Q: The target is the bacterial ethyl tert-butyl ether degradation protein EthD: MPMTLQVLYPTEGGTSFDYAYYTGKHMEIVTEHMSAHFDSVLVTRGLAGGPDTPPGFHAVATFTFADQAALDACLAAAGPAVGDIPNFYSGQPQMLIGEQIG

The starting design is a 90-residue minibinder: SLSEAEKKALLAEFRETSYRRLSEGYYARFREAGGDVDDPEQVAALEKRIQAFADYIMVFMTNYVQYAGDKLTADQIRKAHLAMVDGVFN

How does it sit on the target?

A: Every structure and outcome here comes from computation, with nothing measured. The binder's second helix supplies most of the interface. Its F53, Y56 and F60 cover a largely nonpolar patch including target V82, I85, P86 and M95, while its Y64 and Y67 hydrogen bond to target D72 and Q68, respectively. The third helix rests against target L75, A76 and G79.

Q: What does F to L at position 60, in the binder's second helix, do?

A: Predicted binding is weaker. The phenylalanine touches target V7, V82, I85 and M95, whereas the leucine mutant cannot be placed reliably. The smaller side chain probably fills this hydrophobic patch less well.

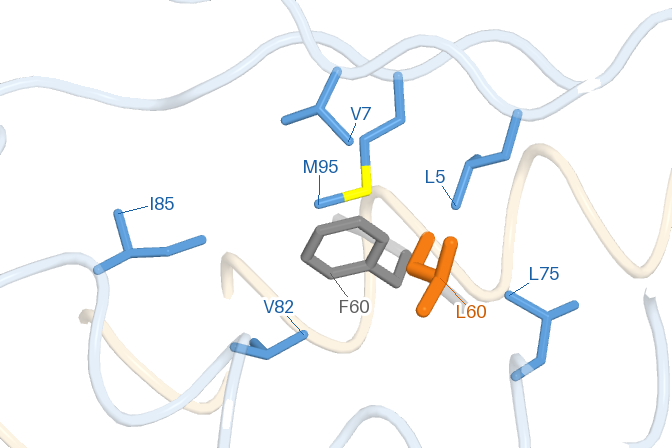
F to L at binder position 60, with the old side chain gray, the new one orange, and target residues including V7, V82, I85 and M95 blue. The close-ups each come from a single predicted structure, whose polar contacts are dashed; the text counts only contacts that most of the models share.

Q: And M to I at position 84, in the third helix?

A: The prediction hardly changes. Methionine touches target L75 and shares a backbone hydrogen bond with A76; isoleucine meets target G79 and V82 instead. Binder Y64 loses its hydrogen bond, and binder A83 and V88 lose contacts. The start remains the running best.

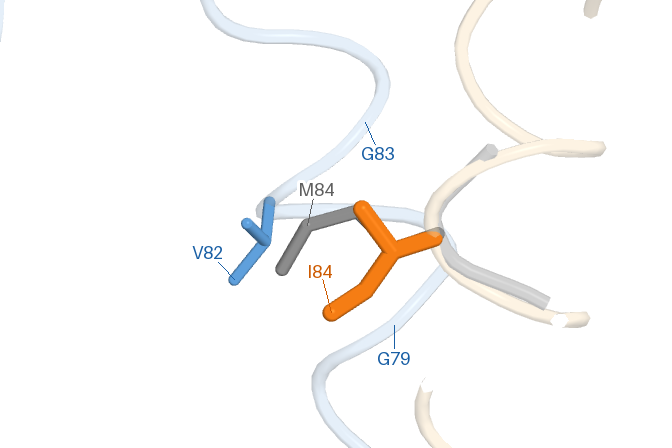
M to I at position 84 near target G79, V82 and G83, with the old binder laid onto the new pose.

Q: What about V to L at position 59, in the second helix?

A: That is expected to hurt. Valine rests against target Q92, and with leucine the binding arrangement becomes uncertain. Perhaps the longer branch fits poorly there.

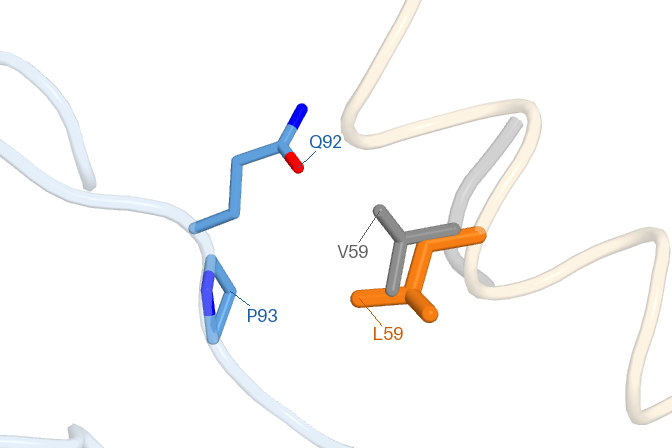
V to L at position 59, beside target Q92 and P93.

Q: How does G to N at position 87, in the third helix, fare?

A: The calculation disfavors it. Glycine only grazes target P80, and the mutant has no dependable placement. This close approach may leave little room for a side chain.

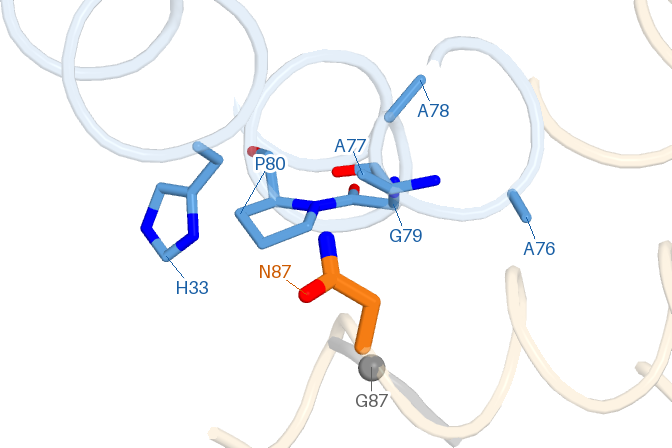
G to N at position 87, overlaid on the earlier pose near target H33, G79 and P80.

Q: What happens with M to W at position 84?

A: It is predicted to destabilize the complex. Methionine's contact with target L75 gives way to an uncertain pose, possibly because the rigid indole is hard to accommodate against the target helix.

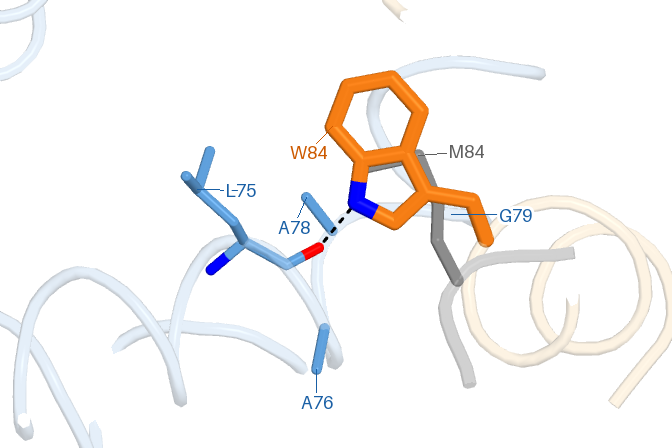
M to W at position 84, with target L75, A76, A78 and G79.

Q: And L to F at position 72, in a binder loop?

A: The modelled interaction gets weaker. Leucine brushes target Q68 and D72, while the mutant finds no convincing position. Such light contacts do not explain the loss.

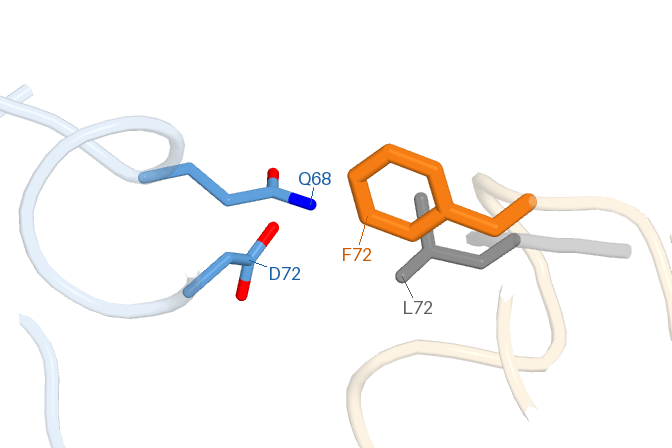
L to F at position 72, near target Q68 and D72.

Q: What of N to H at position 63, in the second helix?

A: This substitution is expected to hurt. Asparagine lies against target M95, but histidine leaves the docking unresolved. Its ring may be too bulky for that spot.

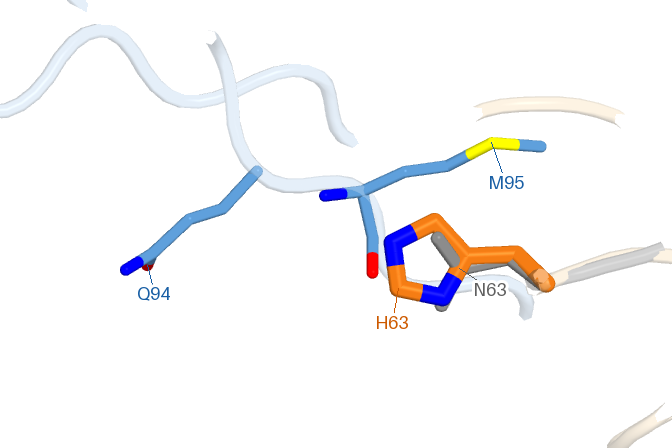
N to H at position 63, overlaid on the earlier pose beside target Q94 and M95.

Q: How about M to L at position 84?

A: Predicted binding is weaker. Methionine reaches target L75, whereas leucine yields no trustworthy arrangement to inspect. Similar size and hydrophobicity are apparently not enough.

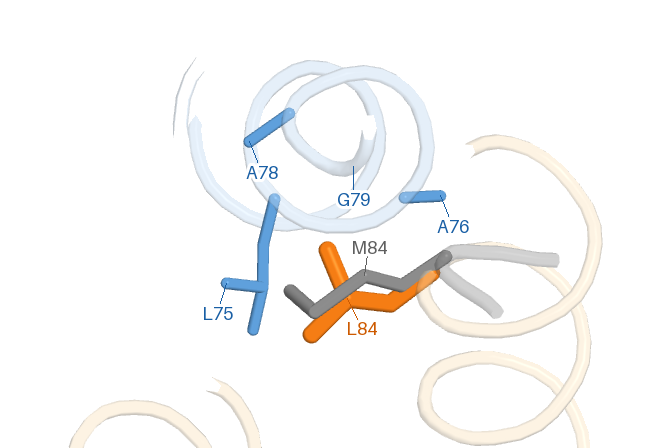
M to L at position 84, with target L75, A76, A78 and G79.

Q: What does R to Y at position 49, in the second helix, change?

A: The calculation is about indifferent. Arginine skims target N87, and tyrosine makes no lasting contact, although binder Y64 now reaches target I97. Arginine stays.

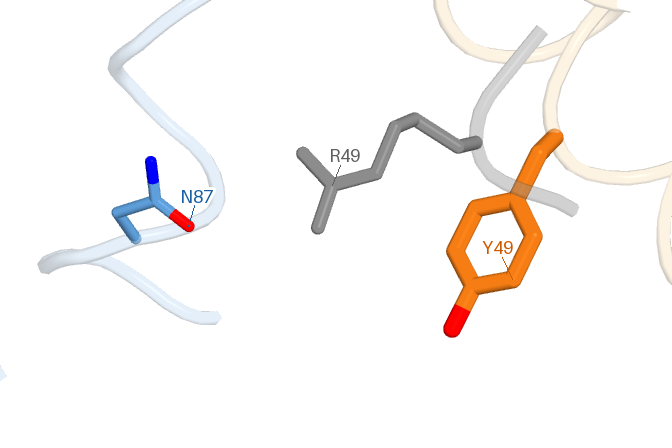
R to Y at position 49, near target N87.

Q: And A to V at position 83, in the third helix?

A: It is disfavored by the calculation. Alanine sits against target A76, and the valine mutant cannot be positioned with confidence. A branched side chain may crowd the meeting of the two helices.

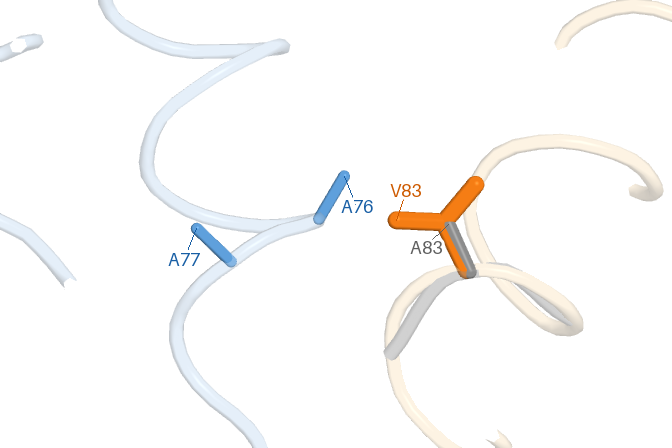
A to V at position 83, overlaid on the earlier pose beside target A76 and A77.

Q: What about M to S at position 84?

A: Predicted binding is about level, so the start is still the running best. The pose shifts, and serine touches target G79 in place of L75 and A76. Binder N90 gains a hydrogen bond to the backbone of target P80, perhaps offsetting interactions lost by binder F53, N63 and Y64. With serine and isoleucine tolerated but leucine and tryptophan disfavored, size alone cannot explain this position.

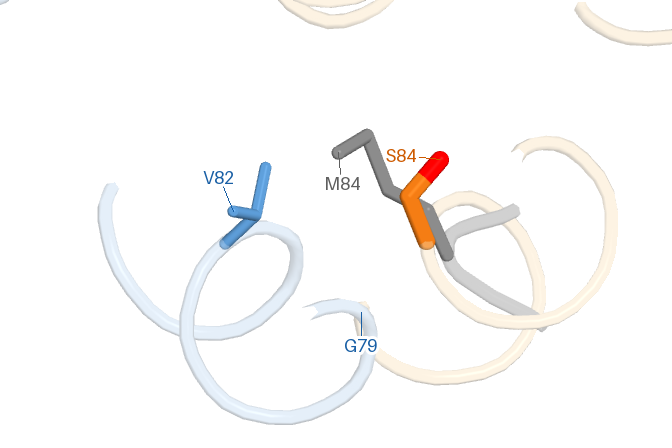
M to S at position 84 near target G79 and V82, with the old binder laid onto the new pose.

Q: How does Y to N at position 56, in the second helix, fare?

A: Predicted binding is far stronger, and this mutant becomes the running best. Tyrosine touches target I85, P86 and P93 and hydrogen bonds to the backbone of G91. Asparagine keeps only the P93 contact, while the backbone of binder D55 gains a hydrogen bond to target Q92. The large ring may hinder the helix from settling despite its contacts.

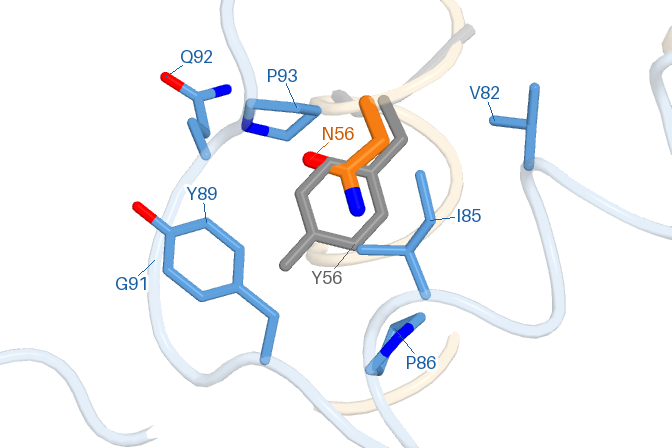
Y to N at position 56, among target residues including I85, P86, G91, Q92 and P93.

Q: On that background, what does A to I at position 80, in the third helix, do?

A: It is expected to help, and joins N56 in the running best. Alanine scarcely reaches target A76, whereas isoleucine lies against D72, L75 and A76 on the target helix. Filling that space plausibly outweighs the loss of binder D55's backbone hydrogen bond.

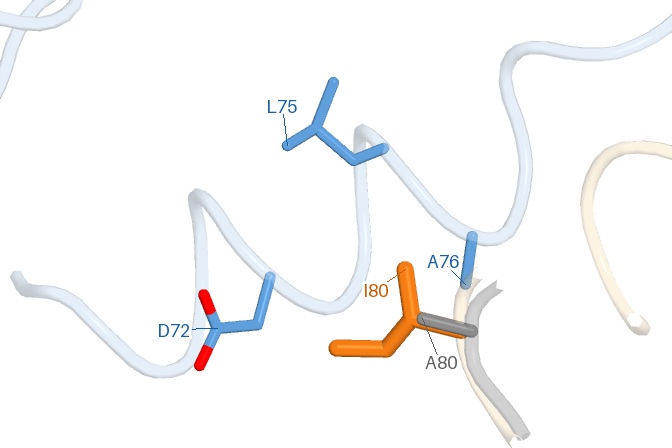
A to I at position 80, with target D72, L75 and A76.

Q: And Y to V at position 64, in the second helix?

A: The modelled interaction gets weaker, so tyrosine stays. It contacts target L71, D72 and L75 and hydrogen bonds to D72; valine merely grazes L75. Binder Y67 switches its hydrogen bond from target Q68 to D72, binder I80 loses target A76, and binder D55 regains its backbone bond. The rearrangement seems unable to replace the ring's reach.

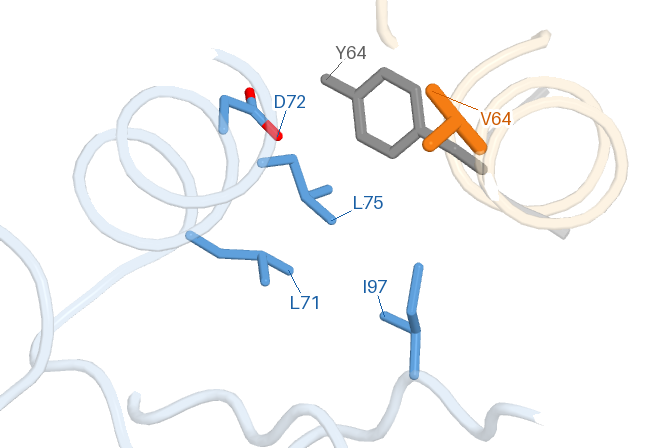
Y to V at position 64, with target L71, D72, L75 and I97.

Q: What comes of D to S at position 55, in the same helix?

A: Predicted binding is essentially unchanged. Aspartate lightly touches target Q92 and serine hydrogen bonds to it, but that bond may simply replace one with water. The substitution is not kept.

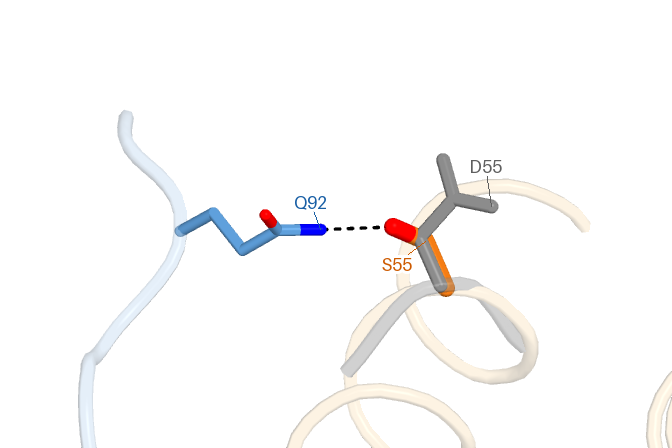
D to S at position 55, beside target Q92.

Q: How about N to A at position 63?

A: The calculation has no clear preference, and asparagine remains. Both residues touch target M95, and with alanine the backbone of binder D55 bonds to target Q92. Alongside the histidine result, this suggests that compactness matters more here than the amide.

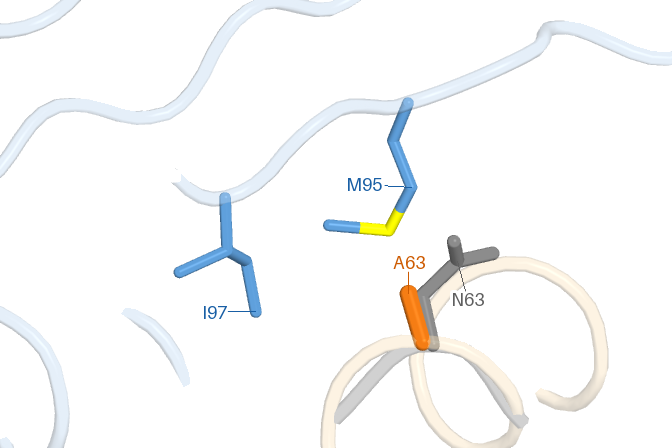
N to A at position 63, near target M95 and I97.

Q: What does F to I at position 53, in the second helix, do?

A: It is predicted to stabilize the complex and is carried forward. Phenylalanine contacts target V82 and G83, while isoleucine contacts G83 and P86. Target G83 also gains a backbone hydrogen bond from binder R49 and a contact with binder V88, although binder M84 loses its backbone bond to target A76. The smaller hydrophobic group may let both helices close in around the glycine.

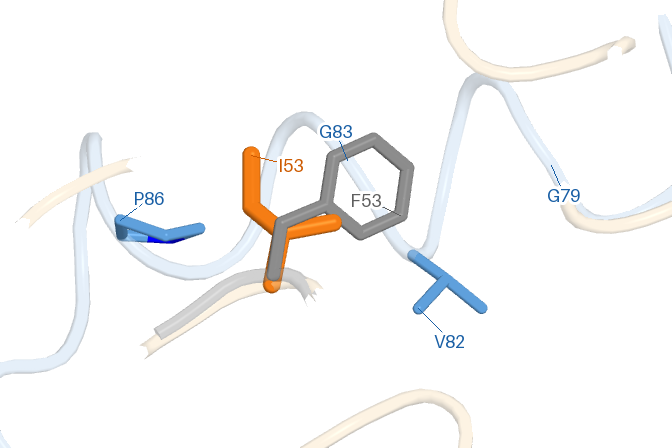
F to I at position 53, with target G79, V82, G83 and P86.

Q: And D to K at position 55?

A: The modelled interaction stays much the same, leaving the running best in place. Either residue only brushes target Q92, so charge seems to matter little here.

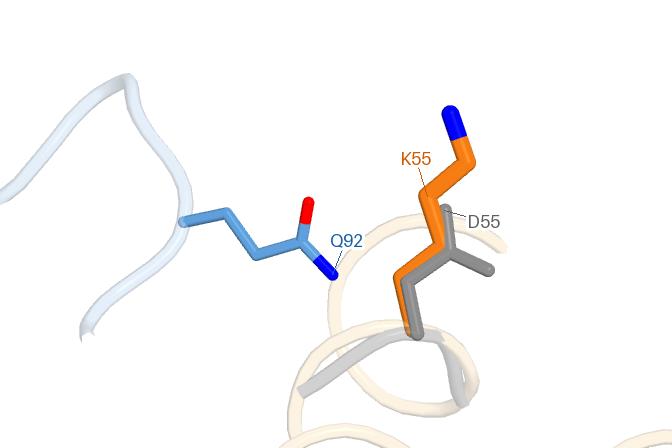
D to K at position 55, beside target Q92.

Q: Which design is best overall?

A: The one combining Y to N at position 56, A to I at position 80 and F to I at position 53. Its interface is modelled with confidence, and its predicted binding is far stronger than the start's.

Its sequence is: SLSEAEKKALLAEFRETSYRRLSEGYYARFREAGGDVDDPEQVAALEKRIQAIADNIMVFMTNYVQYAGDKLTADQIRKIHLAMVDGVFN

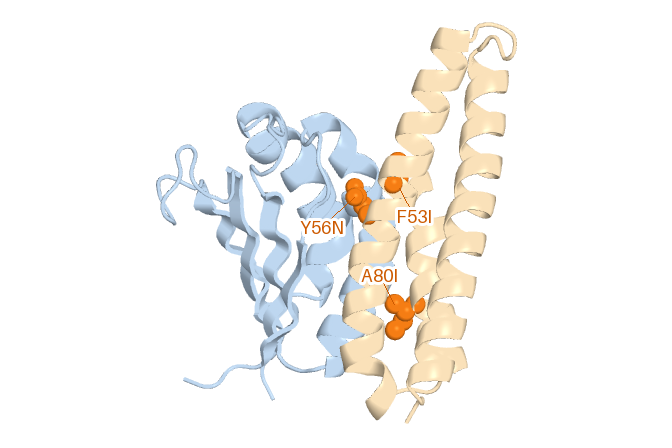
The final complex, with the target pale blue, the binder pale orange and the side chains that differ from the start as orange spheres.

Q: What does this target want from a binder?

A: The predictions favor aromatic anchors on the second helix: binder F60 on the hydrophobic patch around target V82, I85 and M95, and binder Y64 against target L75 with a hydrogen bond to D72. Binder Y67 and R49 add further hydrogen bonds. Around these, they favor a compact asparagine at 56 beside target P93, isoleucine at 53 over target G83 and P86, and isoleucine at 80 against target L75 and A76.

They disfavor shrinking the anchors at binder positions 60 and 64, keeping tyrosine at 56, or using the larger residues tried at 59, 63, 72, 83 and 87. Leucine and tryptophan are also disfavored at 84, while position 55 tolerates acidic, neutral or basic polar side chains.